Biochemist: The target is RNA 2',3'-cyclic phosphodiesterase from Halomonas: MRLFFALWPDPALRERLETLAIQAQHRCGGKRTATDKLHLTLAFLGEVPPHQVTPLVETTHQLTGPAGTWTLDRLGHFPRGGVVWAGSATAPESLAAFQKRLWSALAPLGFTPPRHAFRPHVTLVRKASRPVQADADDALPLVWPLGSASLVHSAVDGPGRRYVTLARTAPRGG

The starting binder is a nanobody, numbered sequentially along the chain: QVQLVESGGGLVQAEGSLRLSCLVSGDIKRVNSMGWYRQAPGKQREFVARIRKSGSTLYADSVRGRFTISKDNSKKTLYLQMGSLQPEDTAVYYCRLLGGKLYWGQGTQVTVSS

In silico complex, binder last:
Amino acid sequence: MRLFFALWPDPALRERLETLAIQAQHRCGGKRTATDKLHLTLAFLGEVPPHQVTPLVETTHQLTGPAGTWTLDRLGHFPRGGVVWAGSATAPESLAAFQKRLWSALAPLGFTPPRHAFRPHVTLVRKASRPVQADADDALPLVWPLGSASLVHSAVDGPGRRYVTLARTAPRGG
Amino acid sequence: QVQLVESGGGLVQAEGSLRLSCLVSGDIKRVNSMGWYRQAPGKQREFVARIRKSGSTLYADSVRGRFTISKDNSKKTLYLQMGSLQPEDTAVYYCRLLGGKLYWGQGTQVTVSS
């Protein structure tokens, strides 16, 4: 199964990200991320053998999600794939700490973090034909209240992907 | 160019209903979505509801189940049916059109008395 960990925006934040994606597509071309697929990827696990899925679900239930907020303060791009994204230069401390806890919890199951630094971002557009330019009219900054993280299955669905949540981190205590 | 004119605001008692309208003038080809936002005194403008060209709707959690967004393409009009109104719904309501660029209406006042 193709699995990853993600944060999902609430309806108001999802609408704000949808607006950014539509504007980015207008300016840069490319294919816009569908509104229901807008998310922050915390960890990509790739193809996971079926026998590891239950341990991953159990591990997920024992984690508590990140606290605090994430401020998305810029648009950026990755040249490979023509990706235009919204995000920040660095992760806030609470998000970076959670991502470190996540990889530590995954290590006994044989998963290792990527070699590059964590750069939190939300993909807005892929296959953009023009470079992204920061503009004073952008709807940034956005404030993302952090909370539950999800273990997600990226299932094949015709020519695309369907995202199915398998587990969520434990609720934060009172 | 594109202009948005809201109407239907006013004073209403708690538990009452209002229907807001937003008349769109100009060329509305290639509209991605239209929506309603609101701003109470001393607060930031907040999302209420939006409807995509496809008819797909999205609502803020605070209004889901009480408000219904709809459109009539032949009349170039966006609607917000507001039911079970409460004093916390008191705000200026703004129509927004997104078609690559953002267009805003002037707003219409909704006041809900207790």
């Amino acid at each position: 199964m193709r699995l990853f960990f993600a944060l999902w925006p609430d309806p108001a934040l999802r609408e704000r990200l949808e607006t950014l994606a539509i504007q980015a597509q207008h300016r840069c071309g490319g294919k816009r991320t569908a509104t229901d697929k807008l998310h922050l990827t915390l960890a990509f696990l790739g193809e996971v053998p079926p026998h590891q899925v239950t341990p991953l679900v159990e591990t997920t239930h024992q984690l508590t999600g990140p606290a605090g907020t994430w401020t998305l303060d810029r648009l950026g791009h990755f040249p490979r794939g023509g990706v235009v994204w919204a995000g920040s230069a660095t992760a806030p401390e609470s998000l970076a700490a959670f991502q470190k806890r996540l990889w530590s919890a995954l290590a006994p199951l044989g998963f290792t973090p990527p070699r590059h630094a964590f750069r939190p971002h939300v993909t807005l557009v892929r296959k953009a034909s023009r470079p992204v330019q920061a503009d004073a009219d952008d709807a940034l900054p956005l404030v993302w209240p952090l909370g539950s993280a999800s273990l997600v299955h990226s299932a094949v669905d015709g020519p695309g992907r369907r995202y199915v949540t398998l587990a969520r981190t434990a609720p934060r205590g009172g | 160019q594109v202009q948005l004119v809201e109407s239907g605001g006013g004073l209403v008692q708690a538990e009452g209903s209002l229907r807001l309208s937003c008349l769109v003038s100009g060329d509305i080809k290639r509209v991605n979505s239209m929506g309603w936002y609101r701003q109470a005194p001393g607060k930031q403008r907040e999302f209420v509801a939006r409807i995509r060209k496809s008819g797909s709707t999205l609502y803020a959690d605070s209004v889901r189940g009480r408000f219904t967004i709809s459109k009539d393409n032949s009349k170039k009009t966006l609607y917000l049916q507001m039911g079970s109104l409460q004093p916390e719904d008191t705000a200026v309501y703004y129509c927004r059109l997104l078609g690559g660029k953002l267009y805003w209406g002037q707003g219409t006042q909704v006041t809900v008395s207790s």

Structural biologist: Nothing here is measured in a lab: the structures are computed, and each effect is judged from the predicted interface.

Biochemist: What does Leu58Ile, in the binder's CDR2, do in the first trial?

Structural biologist: It scores far below the starting design, which remains our template, the best design so far. Leu58 rests against the target's Pro11 and Glu15, while the isoleucine variant cannot be placed reliably. The two side chains are the same size, so the patch may be sensitive to where they branch.

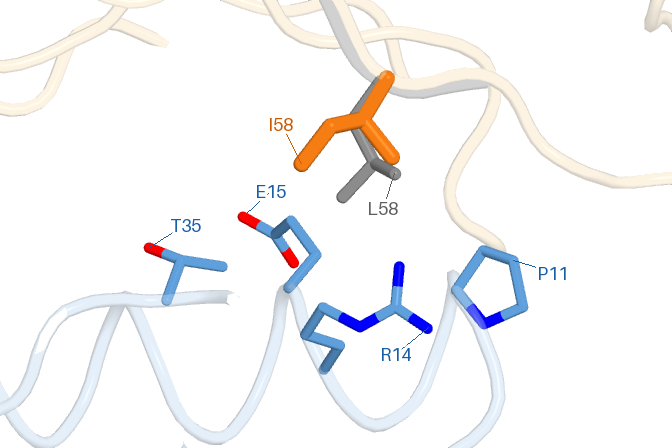
Leu58Ile overlaid on the earlier design's pose, with the old side chain gray, the new one orange, and target Pro11, Arg14, Glu15 and Thr35 blue. Dashes in these pictures mark polar contacts in a single prediction; only those that persist from model to model count as bonds in the text.

Biochemist: And Leu98Met, in CDR3?

Structural biologist: That is a large predicted loss, so leucine stays. Leu98 lies against Thr19 and Ile22 on a target helix, and with methionine no convincing complex emerges. Methionine is also hydrophobic, but its longer, more flexible chain may suit this surface less well.

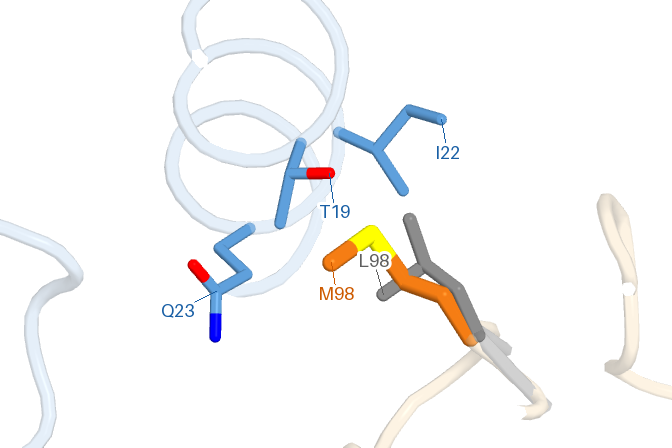
Leu98Met superimposed on the earlier pose, beside target Thr19, Ile22 and Gln23.

Biochemist: What about Met34Glu, Leu58Gln and Gly100Leu together?

Structural biologist: They score far below the template and are dropped. In the binder, Met34 of CDR1 has no consistent target contact, Leu58 covers the target's Pro11 and Glu15, and Gly100 of CDR3 grazes its Ile22, Gln23 and His26. The variant's placement is uncertain. Added charge, lost hydrophobic packing or new bulk could each be responsible.

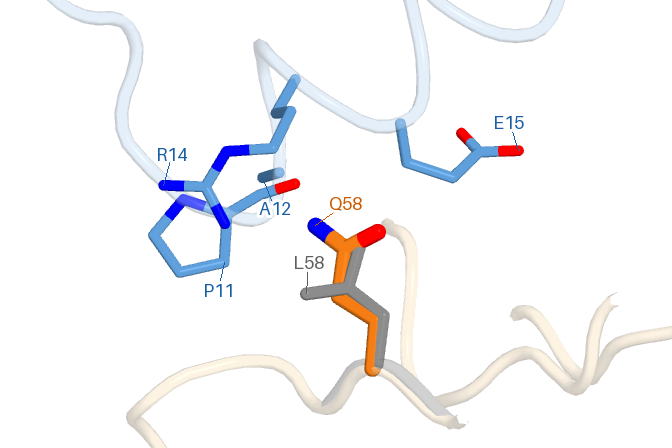
Leu58Gln overlaid on the earlier pose, with target Pro11, Ala12, Arg14 and Glu15.

Biochemist: How does Asn32Tyr fare, in CDR1?

Structural biologist: It scores far above the template and takes its place. Asn32 sits against the target's Ile22. Tyrosine keeps that contact and adds a hydrogen bond to the target's His26, while binder Leu98 gains packing against target Gln23. The ring plausibly offers a hydrophobic face to the isoleucine while carrying a polar group within reach of the histidine.

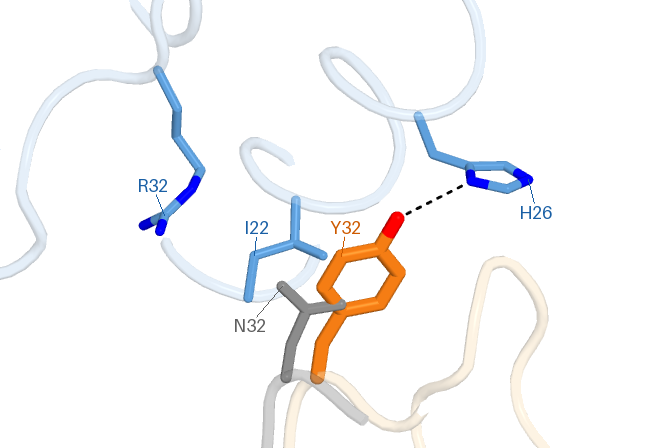
Asn32Tyr with target Ile22, His26 and Arg32.

Biochemist: What happens with Arg30Asp in the same loop?

Structural biologist: It is expected to hurt, so the template keeps arginine. Either residue only brushes the target's His26. The charge reverses, but the contacts don't explain the loss.

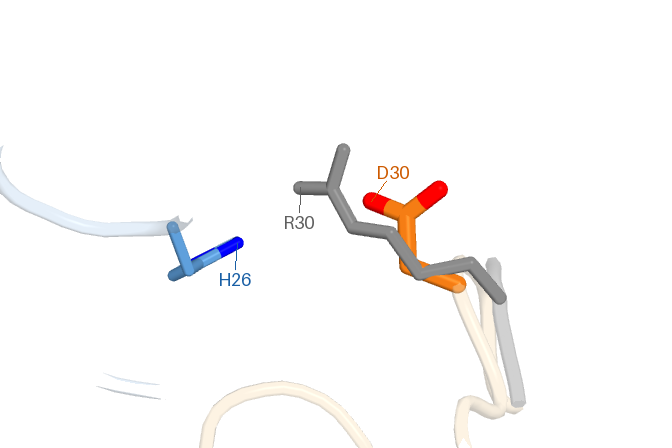
Arg30Asp beside target His26.

Biochemist: And Arg50Asn, in CDR2?

Structural biologist: The predicted loss is large, and the edit is discarded. Arg50 forms a salt bridge with the target's Glu18, and the variant has no dependable docking arrangement. Asparagine is shorter and neutral, so it probably cannot replace that charge pairing.

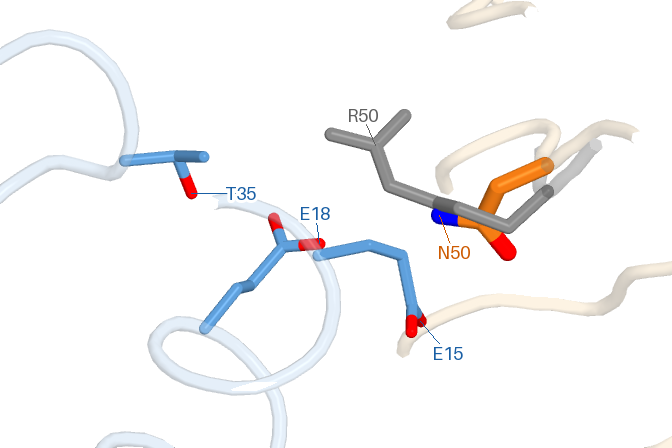
Arg50Asn with target Glu15, Glu18 and Thr35.

Biochemist: What does Leu98Asp do?

Structural biologist: It scores far below the template, which stands. Leu98 here covers the target's Thr19, Ile22 and Gln23, whereas the aspartate variant finds no clear position. Burying a carboxylate against that uncharged patch would likely cost it water without supplying a countercharge.

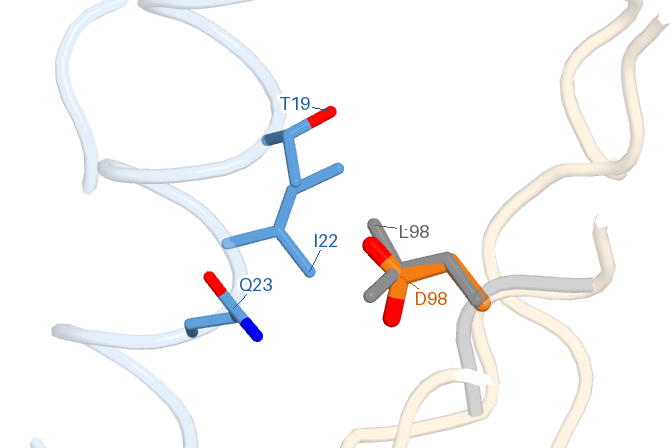
Leu98Asp laid over the earlier pose, with target Thr19, Ile22 and Gln23.

Biochemist: How about Tyr32Ala?

Structural biologist: That is a predicted loss, so tyrosine is retained. Alanine still touches the target's Ile22 but gives up the hydrogen bond to His26. This supports the idea that reaching the histidine matters, though alanine also offers less surface for packing.

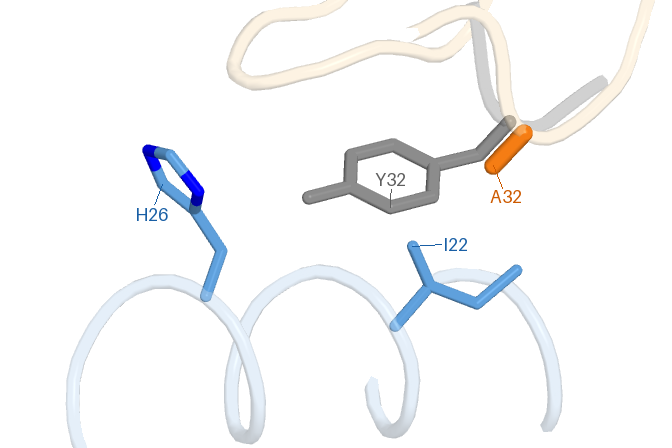
Tyr32Ala with target Ile22 and His26.

Biochemist: What comes of combining Arg50Ser, Arg52Gln and Leu98Tyr?

Structural biologist: The set is expected to hurt greatly, and none of it carries forward. In the template, both CDR2 arginines form salt bridges with the target's Glu18, although Arg52 also lies near the target's positive Arg32. Binder Leu98 meets target Thr19, Ile22 and Gln23. The variant cannot be docked with confidence. Removing both partners of the glutamate may be costly, and the tyrosine may crowd the helix, but this trial cannot separate those effects.

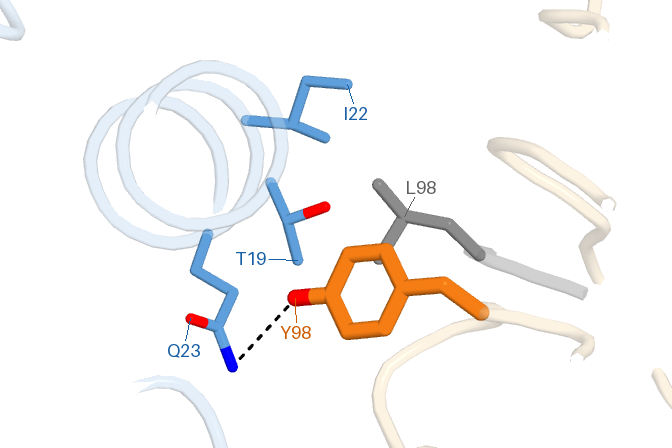
Leu98Tyr with target Thr19, Ile22 and Gln23.

Biochemist: And Leu98Val?

Structural biologist: Valine scores above leucine and joins the template. It keeps the packing against the target's Thr19 and Ile22 and gives up that against Gln23, which now makes a hydrogen bond with the backbone of binder Gly99. A compact hydrophobic side chain may let the loop settle more comfortably against the helix.

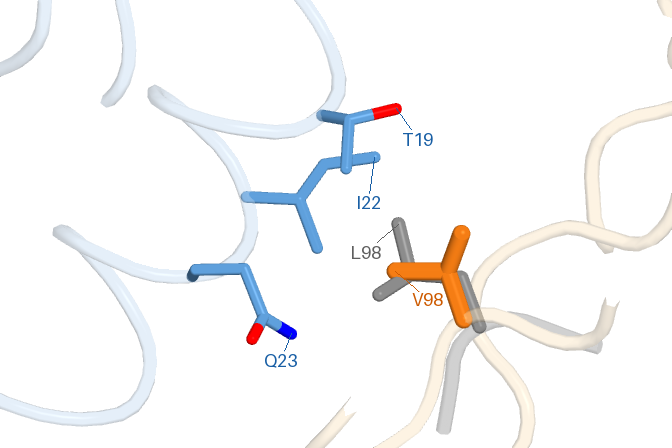
Leu98Val with target Thr19, Ile22 and Gln23.

Biochemist: What about Arg30Asp, Tyr32Asp and Arg52Gly together?

Structural biologist: They bring a predicted gain, and all three enter the template. Arg30 has no stable contact beforehand, whereas Asp30 leans on the target's His26 and makes a backbone hydrogen bond with it. Asp32 preserves tyrosine's contacts with target Ile22 and His26, including the hydrogen bond. Gly52 loses the salt bridge to target Glu18, but also removes a positive charge from beside target Arg32.

Elsewhere, binder Arg50 gains packing against target Glu18, and binder Leu58 against target Arg14. Binder Gly99 loses its bond to target Gln23, and binder Leu102 its packing against target Thr19. Relief of charge repulsion is a plausible contributor, but no single edit can take the credit. Arg30Asp alone scores below an earlier template, so either its effect depends on its neighbours or the other edits outweigh it.

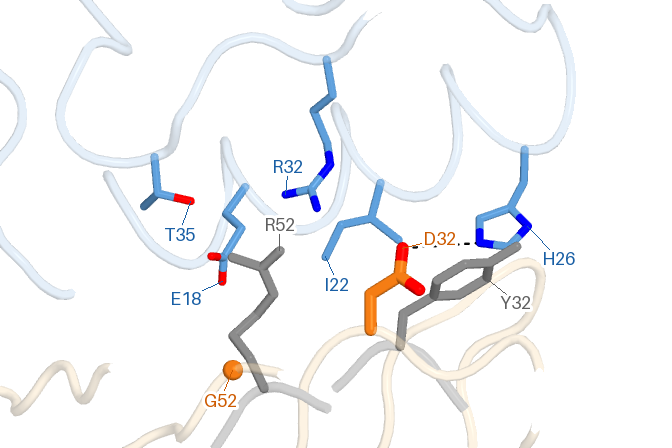
Tyr32Asp and Arg52Gly with target Glu18, Ile22, His26, Arg32 and Thr35.

Biochemist: How does Leu102Tyr fare, in CDR3?

Structural biologist: It scores far below the template and is set aside. Leu102 now only skims the target's Thr19 and Gln23, yet with tyrosine the complex becomes uncertain. The ring might crowd the interface edge or reshape the loop, but such light contacts leave the cause open.

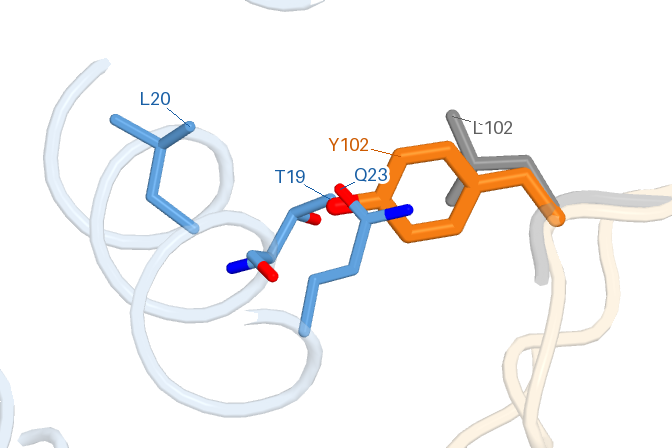
Leu102Tyr superimposed on the earlier pose, with target Thr19, Leu20 and Gln23.

Biochemist: And Tyr59Phe with Arg96Ile and Leu102Ile?

Structural biologist: A large predicted loss leaves the template unchanged. Binder Tyr59 and Leu102 have only glancing contacts, but Arg96 in CDR3 forms a salt bridge with the target's Glu15 and a hydrogen bond with its Thr19. No reliable arrangement appears for the variant. An isoleucine side chain can make neither bond, so Arg96Ile is the natural suspect, though it is not tested alone.

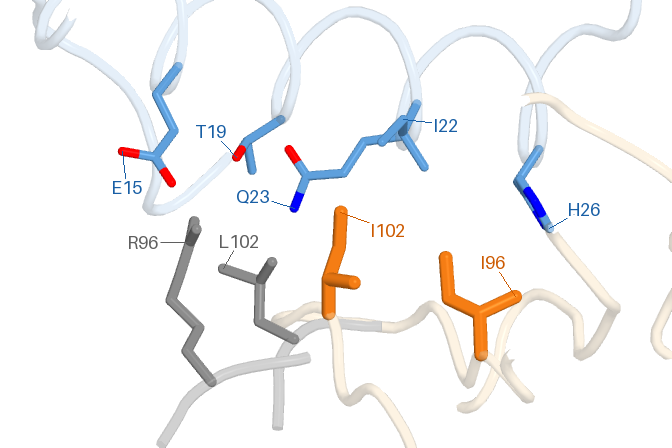
Leu102Ile and Arg96Ile with target Glu15, Thr19, Ile22, Gln23 and His26.

Biochemist: What does Arg50Leu do?

Structural biologist: It is expected to hurt badly, so arginine stays. Arg50 both lies against the target's Glu18 and pairs with its charge, and the leucine variant has no well-defined placement. Since polar asparagine and hydrophobic leucine both fall far short, the position probably needs arginine's charge and reach.

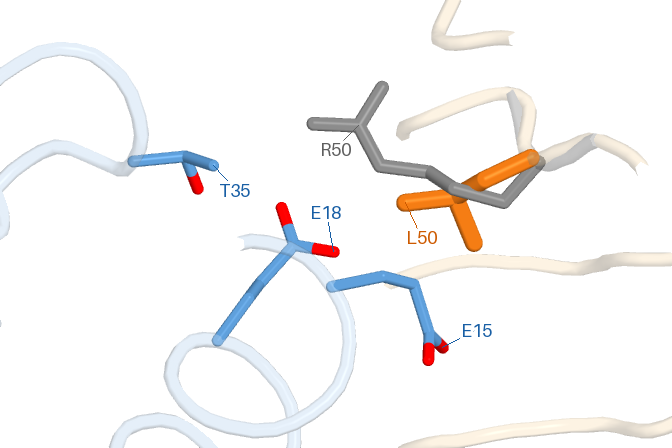
Arg50Leu overlaid on the earlier pose, with target Glu15, Glu18 and Thr35.

Biochemist: How about Tyr59Ile, in CDR2?

Structural biologist: It scores about level with the template and is not adopted. Both residues make only marginal contact with the target's Pro11, which suggests that the interface depends little on this side chain.

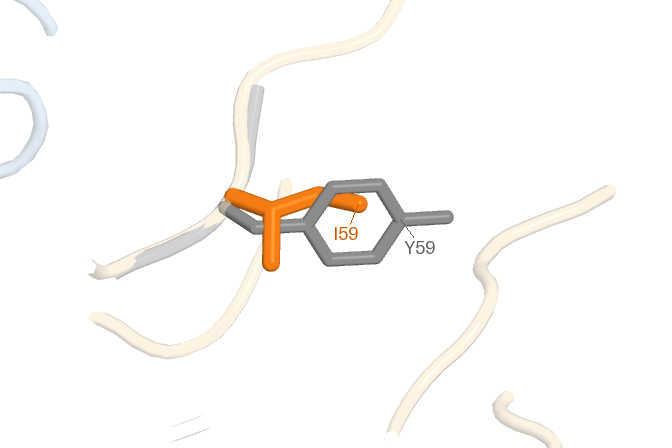
Tyr59Ile, with no target residue near enough to be drawn.

Biochemist: And Gly99Ala, in CDR3?

Structural biologist: Alanine scores far below glycine, which is kept. Gly99 lightly touches the target's Ile22, Gln23 and His26, and the variant cannot be positioned with any certainty. There may be no room for a methyl group, or the loop may need a backbone shape that glycine adopts more easily.

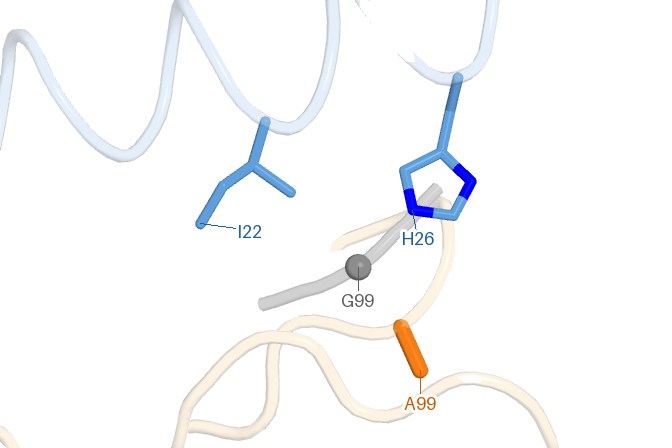
Gly99Ala laid over the earlier pose, with target Ile22 and His26.

Biochemist: Which design comes out best overall?

Structural biologist: The one carrying Arg30Asp, Asn32Asp, Arg52Gly and Leu98Val relative to the start. It scores far above the starting design, and its interface is predicted with confidence.

Its sequence is: QVQLVESGGGLVQAEGSLRLSCLVSGDIKDVDSMGWYRQAPGKQREFVARIGKSGSTLYADSVRGRFTISKDNSKKTLYLQMGSLQPEDTAVYYCRLVGGKLYWGQGTQVTVSS

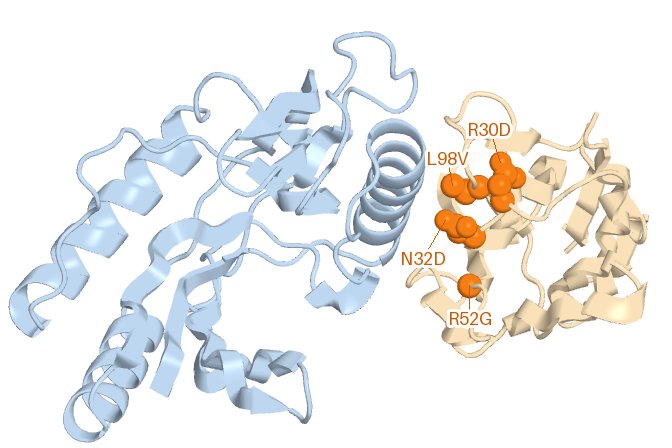
The whole final complex, with the target pale blue, the binder pale orange, and side chains that differ from the start as orange spheres.

Biochemist: So what does this target want from a binder?

Structural biologist: The predictions favor long, positive side chains facing its helical glutamates: binder Arg50 for target Glu18 and, on less direct evidence, binder Arg96 for target Glu15. They favor leucine at binder position 58, against target Pro11, Arg14 and Glu15. The framework's Tyr37, Phe47 and Asp61 also meet that end of the helix, though no trial tests them.

Further along, they favor a compact hydrophobic residue such as valine at binder position 98, over target Thr19 and Ile22. Binder position 32 does best when it both touches target Ile22 and hydrogen bonds to His26, as tyrosine does, and as aspartate does in the company of binder Asp30 and Gly52. That combination also takes a positive charge away from target Arg32.

In the binder, the predictions argue against neutralizing Arg50, swapping Leu58 even for its isomer, putting a long or charged side chain at position 98, and enlarging Gly99 or Leu102, however light their contacts appear.